The target is a YdhG-like domain-containing protein from Rhodobacterales.

Target sequence: MIRPDGWAEVFGELPRTLAATAGKLDDLVRRTAPAAVTVAYPGYRSMSYGVGPRKNSEGAAYIAAHSRRVNLGFYRGVSLDDPEGILEGTGAALRHVKLSAADFDAAPLEALVAVAFAERRAALGRT

Starting binder sequence: MVKVSLPEEYSSDVFSFLMGQKSKPKYNKKTKRISFETREKDIDKYKENGNEEQTKVLKKYIIR

Predicted complex (target, then binder):
């Protein structure tokens, strides 16, 4: 699968295991939301996925590289239904799942991504 | 304006602050640091929004 524009700038220096994790997450997000618009933010090592290119208003999810993990994050994670309790974070809106390897269970993450995109489309009147 | 030079191991801790910066943060892959300029009042506002521990990290890495 061809990675989104800017992928190498965001994730190209990751160790093999983290790079594979980020790639599996990109596959997951874009499979779940095929129309996702992607924007790279190399300065803080994040790939944004949204219903449009505007991060703050149109962003649904992101993949971010950190020192020893990759996070699948949700801009409005506090408002997502999380029945399995897998989201972490203490801030006003952002929530994330921390991943250090590609062996994660995809199904609950797919569900969160689907709800996050549905929420953004509904909030912006695009459905 | 103050300049912050943040080691990457703390980027998750202050990620919401990084995402909100008008000045575009820059990642230096050789030093593994994220640098940006911000106003001290923006750091103070971040603290007031419930981010006291995260603010301590930001203030630790201010460069004068």
């Amino acid at each position: 699968m061809i990675r989104p524009d800017g992928w190498a700038e965001v994730f190209g220096e990751l160790p093999r295991t983290l790079a594979a994790t980020a790639g599996k997450l990109d596959d997951l997000v874009r499979r779940t939301a095929p129309a996702a618009v992607t924007v790279a933010y190399p300065g803080y090592r994040s790939m944004s996925y949204g219903v449009g290119p505007r991060k703050n208003s149109e962003g649904a999810a992101y993949i971010a590289a950190h020192s020893r993990r990759v996070n699948l994050g949700f801009y409005r994670g506090v408002s997502l239904d999380d029945p399995e309790g897998i989201l972490e974070g203490t801030g006003a809106a952002l929530r994330h799942v921390k991943l250090s390897a590609a062996d994660f269970d995809a199904a609950p993450l797919e569900a969160l991504v689907a709800v996050a995109f549905a929420e953004r489309r509904a909030a912006l009147g695009r459905t | 304006m103050v300049k912050v030079s943040l080691p990457e191991e703390y980027s998750s801790d202050v990620f919401s602050f990084l995402m909100g910066q008008k000045s575009k943060p820059k990642y230096n892959k050789k030093t593994k640091r994220i640098s940006f300029e911000t106003r001290e009042k923006d750091i103070d506002k971040y603290k007031e929004n419930g981010n006291e521990e995260q603010t301590k990290v930001l203030k630790k890495y201010i460069i004068r």

All structures and effects on binding described here are inferred by computation, and none has been observed experimentally.

The first design puts p.Ser12Glu/p.Lys22Arg/p.Ser23Ile into the starting binder and is predicted to bind better. In the binder's first helix, Ser12 hydrogen-bonds to the target's His66, Arg69 and Asn71. The longer Glu12 gives up Arg69 but reaches further, lying against Ala64 and adding hydrogen bonds to Tyr62 and His96. In the following loop, where positions 22 and 23 had no lasting contact, Arg22 grazes the target's Asn56 and Ile23 makes a backbone hydrogen bond with its Tyr44. The gain cannot be assigned to any one mutation, and all three enter the baseline, the best design so far.

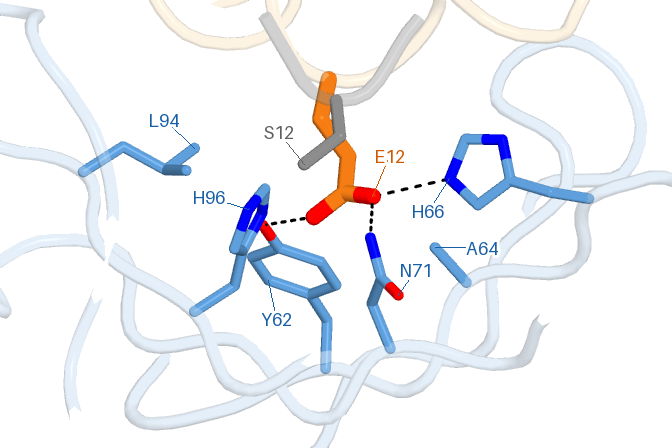
p.Ser12Glu near target Tyr62, His66, Asn71 and His96, with the old binder laid onto the new pose; old side chains are gray, new ones orange and target residues blue. Here and below, any dashes link polar atoms that lie close in one sampled model; some don't hold up in repeat predictions, and the text doesn't count them.

With p.Glu12Trp/p.Pro25Tyr/p.Gln54Val, the binder is far less likely to bind, by the model. No reliable complex emerges, so only the old contacts can guide us. Tryptophan cannot reproduce the hydrogen bonding of Glu12, tyrosine replaces a compact proline resting on the target's Gly43 and Tyr44, and valine cannot keep the bond from Gln54 to the target's Thr90. Any of these could be responsible.

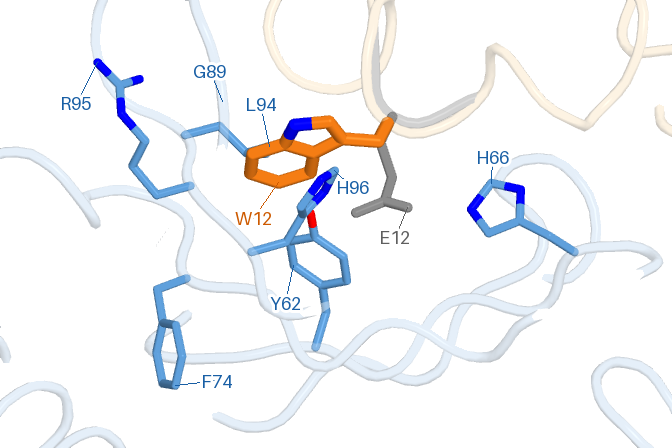
p.Glu12Trp laid onto the earlier design's pose, near target Tyr62, His66, Leu94 and His96.

Next comes p.Glu8Leu/p.Gly20Ala, which is predicted to bind better. The binder's loop residue Glu8 had a salt bridge with the target's Arg45 and a backbone hydrogen bond with His66, whereas Leu8 simply rests against Arg45. The pose shifts: binder Ser11 now bonds to His66, and Glu12 trades its contacts with Tyr62 and Ala64 for a salt bridge with the target's Arg69. Ala20 makes no steady contact, though alanine generally stabilizes a helix relative to glycine. Either mutation may contribute, and both join the baseline.

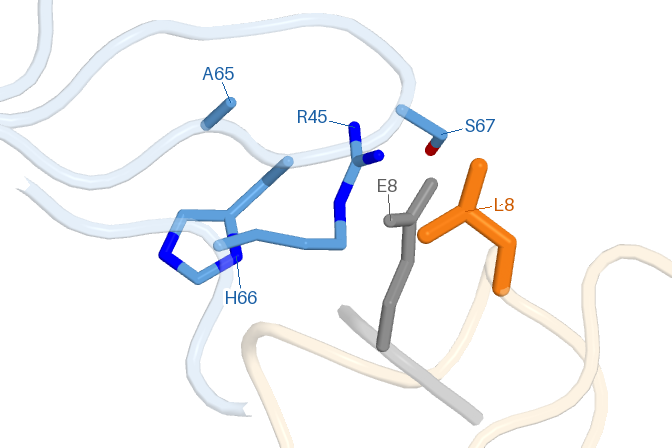
p.Glu8Leu with target Arg45, Ala65, His66 and Ser67.

The design p.Leu8Ile/p.Glu9Asp/p.Glu12Gly is predicted to bind much worse. In a shifted pose, Ile8 lies against the target's Gly43 instead of Arg45, and Asp9 forms a salt bridge with Arg45. Gly12 has only its backbone to offer, so the links to the target's Arg69, Lys98 and Asn71 vanish. Losing these, and placing a flexible glycine in a helix, plausibly outweighs the new salt bridge.

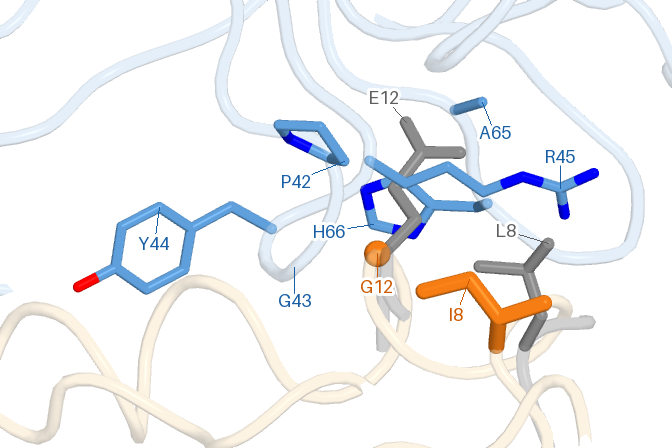
p.Glu12Gly and p.Leu8Ile near target Gly43, Arg45, Ala65 and His66, with the old binder laid onto the new pose.

After p.Ser11Leu/p.Tyr27Trp, predicted binding is about the same. The binder's helical Ser11 loses its hydrogen bond to the target's His66, and the leucine instead leans on His66 and Arg45. On the binder's second strand, Trp27 covers the target's Gly43 as well as the Arg45 that tyrosine already touched. Added nonpolar contact may balance the lost hydrogen bonding. Neither mutation is kept.

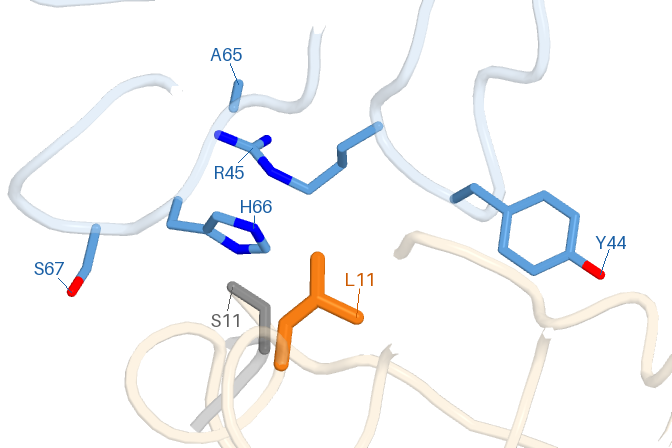
p.Ser11Leu with target Tyr44, Arg45, His66 and Ser67.

By the model, p.Leu8Arg/p.Glu12Arg/p.Ile23Leu makes binding far less likely. The binder cannot be placed with any certainty, but charge suggests why. Arg8 would face the target's Arg45, and Arg12 would face Arg69 and Lys98, the former salt-bridge partners of Glu12. Leu23 seems a milder change, since isoleucine bonded through the backbone, although its effect is not separated from the others.

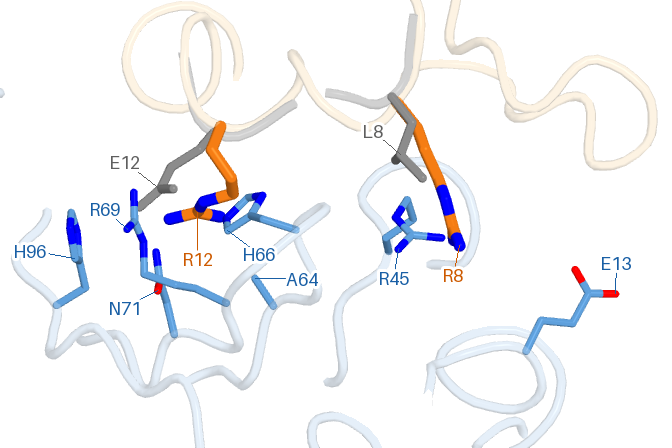
p.Glu12Arg and p.Leu8Arg laid onto the earlier design's pose, near target Arg45, His66, Arg69 and Asn71.

For p.Leu8Phe/p.Phe15Leu/p.Arg22Phe, the prediction is much worse binding, with no dependable pose. The binder's Phe15 projects from the first helix into a patch formed by the target's Tyr44, Tyr62, Ala64, His66 and Leu94. Leucine is smaller and not aromatic, so it may fill this patch poorly. The new rings at positions 8 and 22, beside the target's Arg45 and Asn56, could also interfere.

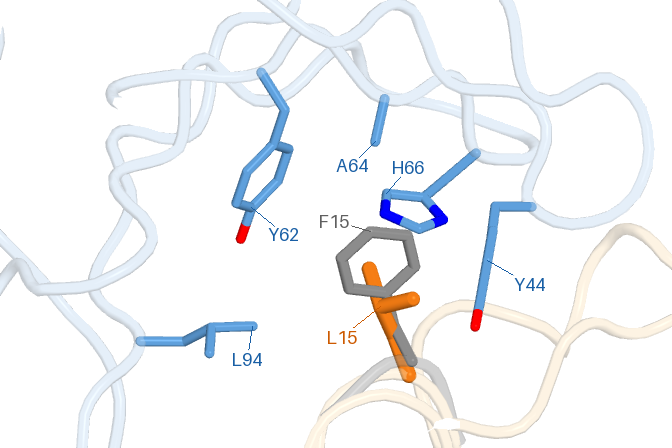
p.Phe15Leu laid onto the earlier design's pose, among target Tyr44, Tyr62, Ala64, His66 and Leu94.

On its own, p.Ser11Leu is predicted to bind worse than the baseline. Leucine again replaces the hydrogen bond to the target's His66 with nonpolar contact against His66 and Arg45. The neighboring binder residue Glu12 also loses its backbone bond to His66 and its salt bridge with the target's Lys98. A small polar side chain therefore seems to suit position 11, and Trp27 may have offset this cost in the earlier pairing.

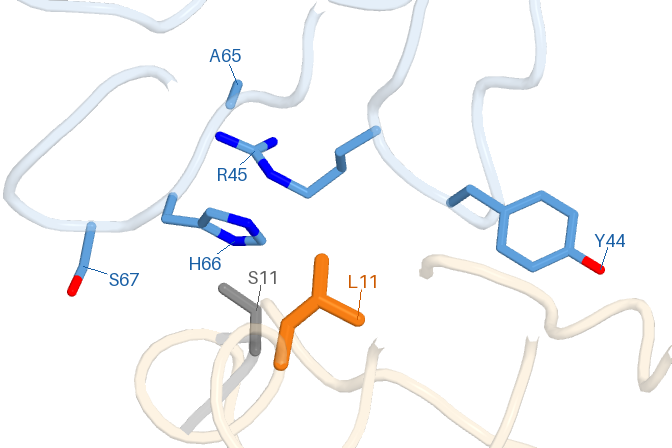
p.Ser11Leu with target Arg45, Ala65, His66 and Ser67.

The charge reversal p.Glu9Lys leaves the binder about as likely to bind, by the model. Both glutamate and lysine only brush the target's Ser67 from this loop position. Charge apparently matters little at the edge of the interface here, and the baseline retains Glu9.

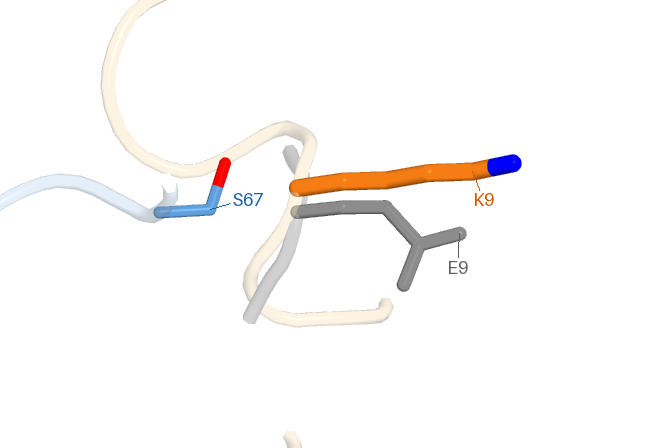
p.Glu9Lys beside target Ser67.

A design carrying p.Leu8Ala/p.Leu18Phe is predicted to bind far worse and yields no trustworthy complex. Alanine is probably too short to cover the target's Arg45 as Leu8 does. Leu18, in the binder's first helix, only skims the target's Tyr44, and a rigid phenyl ring might crowd that spot or disturb the binder's own fold. The contacts do not settle which matters more.

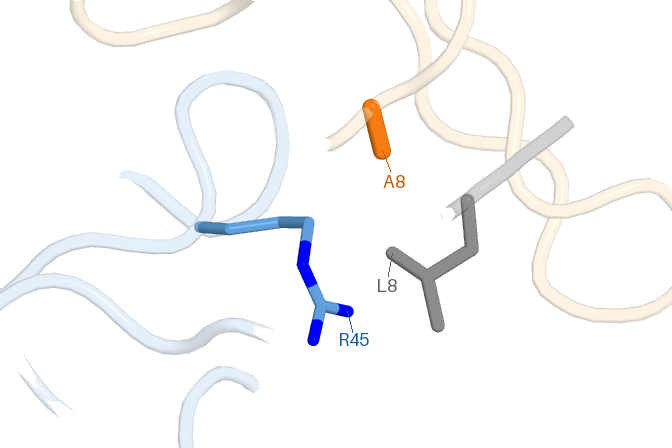
p.Leu8Ala beside target Arg45.

The combination p.Glu12Leu/p.Leu18Tyr/p.Ile23Phe is much less likely to bind, by the model, and its position on the target is unresolved. Leucine is close to glutamate in size but cannot pair with the target's Arg69 and Lys98 or hydrogen-bond to Asn71 through its side chain. Binder positions 18 and 23, both next to the target's Tyr44, also gain aromatic bulk. Lost polar contacts and crowding are both possible causes.

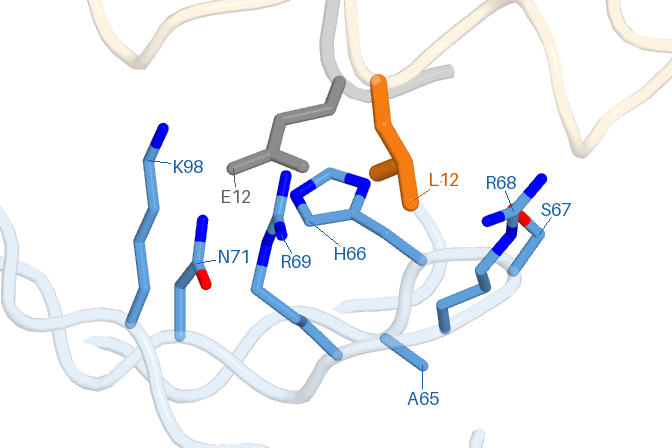
p.Glu12Leu laid onto the earlier design's pose, near target His66, Arg69, Asn71 and Lys98.

Predicted binding is far worse with p.Phe15Lys/p.Arg22His/p.Lys29Arg, for which no convincing pose is found. Lys15 would put a charge into the largely aromatic and nonpolar patch that holds the phenylalanine ring, making it the likeliest cause. The other mutations alter more peripheral loop contacts, those of Arg22 with the target's Asn56 and of Lys29 with the backbone of the target's Glu9.

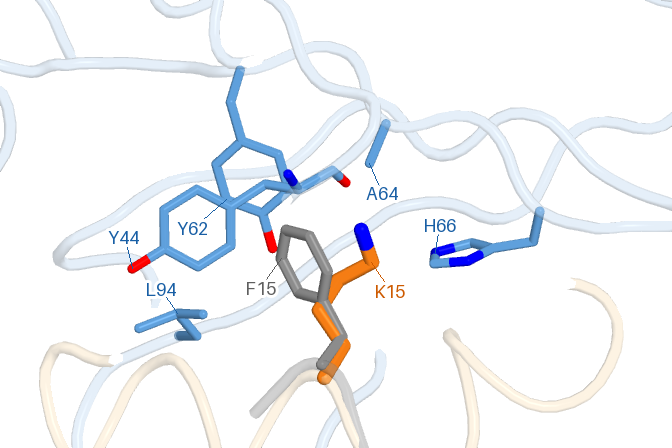
p.Phe15Lys laid onto the earlier design's pose, among target Tyr44, Tyr62, Ala64, His66 and Leu94.

Introducing p.Glu9Phe/p.Glu12Asn/p.Arg22Tyr gives a design predicted to bind much worse, without a settled binding mode. Asparagine can hydrogen-bond, but it is shorter than Glu12 and has no charge to offer the target's Arg69 and Lys98. Polarity alone may thus be insufficient, although the new rings near the target's Ser67 and Asn56 could share the blame.

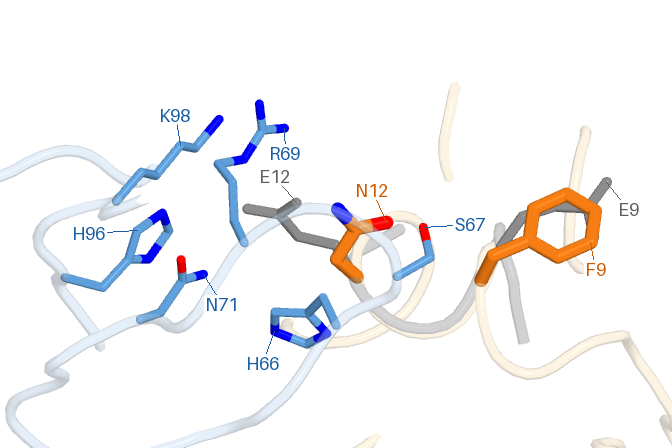
p.Glu12Asn and p.Glu9Phe laid onto the earlier design's pose, near target His66, Ser67, Arg69 and Lys98.

The model rates p.Glu9Asp/p.Ser11Lys/p.Leu18Gln far less likely to bind and cannot place it reliably. Lys11 replaces the small serine bonded to the target's His66 with a long, positive side chain near Arg45. Gln18 removes a nonpolar side chain beside the target's Tyr44. Since binder position 9 tolerated lysine, Asp9 seems the least likely cause, though it is not tested alone.

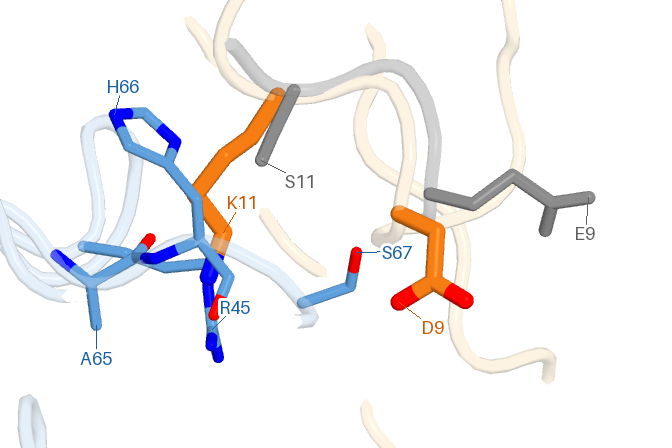
p.Ser11Lys and p.Glu9Asp laid onto the earlier design's pose, near target Arg45, His66 and Ser67.

The single mutation p.Ser16Asp is predicted to bind better. Ser16, in the binder's first helix, had no lasting contact with the target. Asp16 just reaches the target's Leu94, while binder Phe15 loses its contact with that residue. These small changes do not explain the gain, though a negative charge may suit a target surface rich in arginine and lysine. Asp16 enters the baseline.

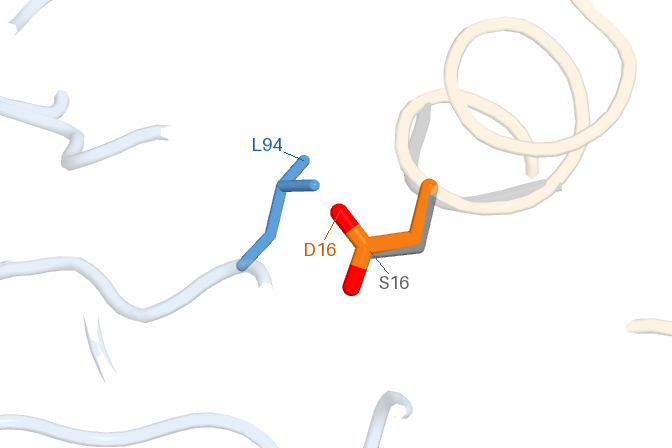
p.Ser16Asp beside target Leu94.

With p.Leu8Glu/p.Glu9Lys, the binder is predicted to bind far worse. Yet the restored Glu8 forms a salt bridge with the target's Arg45 and hydrogen bonds with His66 and Ser67, while Lys9 lightly touches His66 and Arg69. The binder's Lys29 exchanges its bond to the target's Glu9 backbone for a salt bridge with Glu13. The contacts do not account for the loss. Lys9 alone made little difference on the previous baseline, so suspicion falls on Glu8 or on the pair together.

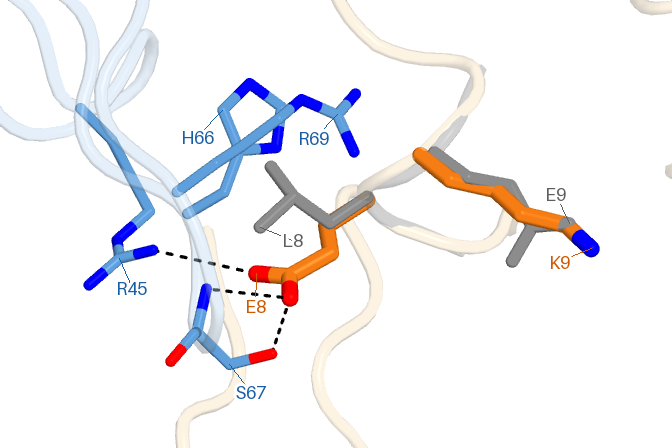
p.Leu8Glu and p.Glu9Lys near target Arg45, His66, Ser67 and Arg69, with the old binder laid onto the new pose.

The best design overall carries p.Glu8Leu/p.Ser12Glu/p.Ser16Asp/p.Gly20Ala/p.Lys22Arg/p.Ser23Ile. It is predicted to bind far better than the starting binder, and its interface is modelled with confidence.

Final binder sequence: MVKVSLPLEYSEDVFDFLMAQRIKPKYNKKTKRISFETREKDIDKYKENGNEEQTKVLKKYIIR

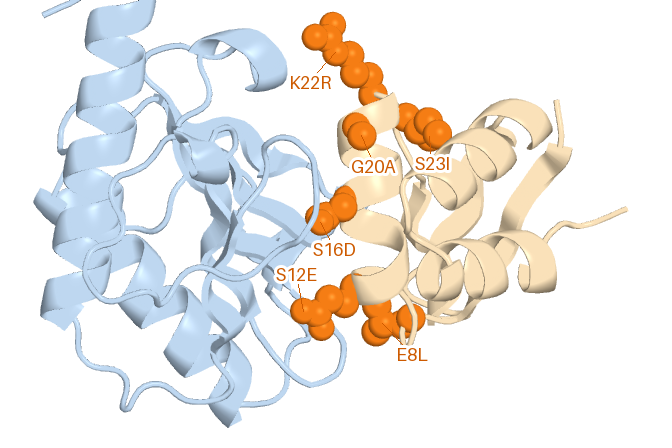
The whole final complex, with the target pale blue, the binder pale orange and the side chains that differ from the start as orange spheres.

The predictions favor a binder whose first helix presents a polar group of residues next to a nonpolar one. Glu12 supplies the reach and negative charge to engage the target's His66, Arg69 and Asn71, while the small Ser11 hydrogen-bonds to His66. Further along, the aromatic Phe15 sits against the target's Tyr44, Tyr62, Ala64 and His66, and Met19, never varied, extends the nonpolar contact across Tyr44, Lys55, Tyr62, Tyr75 and Leu94. Aspartate is favored over serine at binder position 16.

Around this helix, the predictions favor leucine at position 8 against the target's Arg45, even though glutamate can form a salt bridge there. The binder's Arg22, Ile23, Pro25 and Tyr27 complete the interface along the target's Asn56, Tyr44, Gly43 and Arg45, while position 9 tolerates either glutamate or lysine. The changes to avoid are removing Glu12 or Phe15, enlarging Ser11, replacing Leu8 or Leu18, and pointing positive charge at the target's Arg45 or Arg69. Apart from leucine at position 11, these warnings rest on designs with several mutations, so they are less certain for any single residue.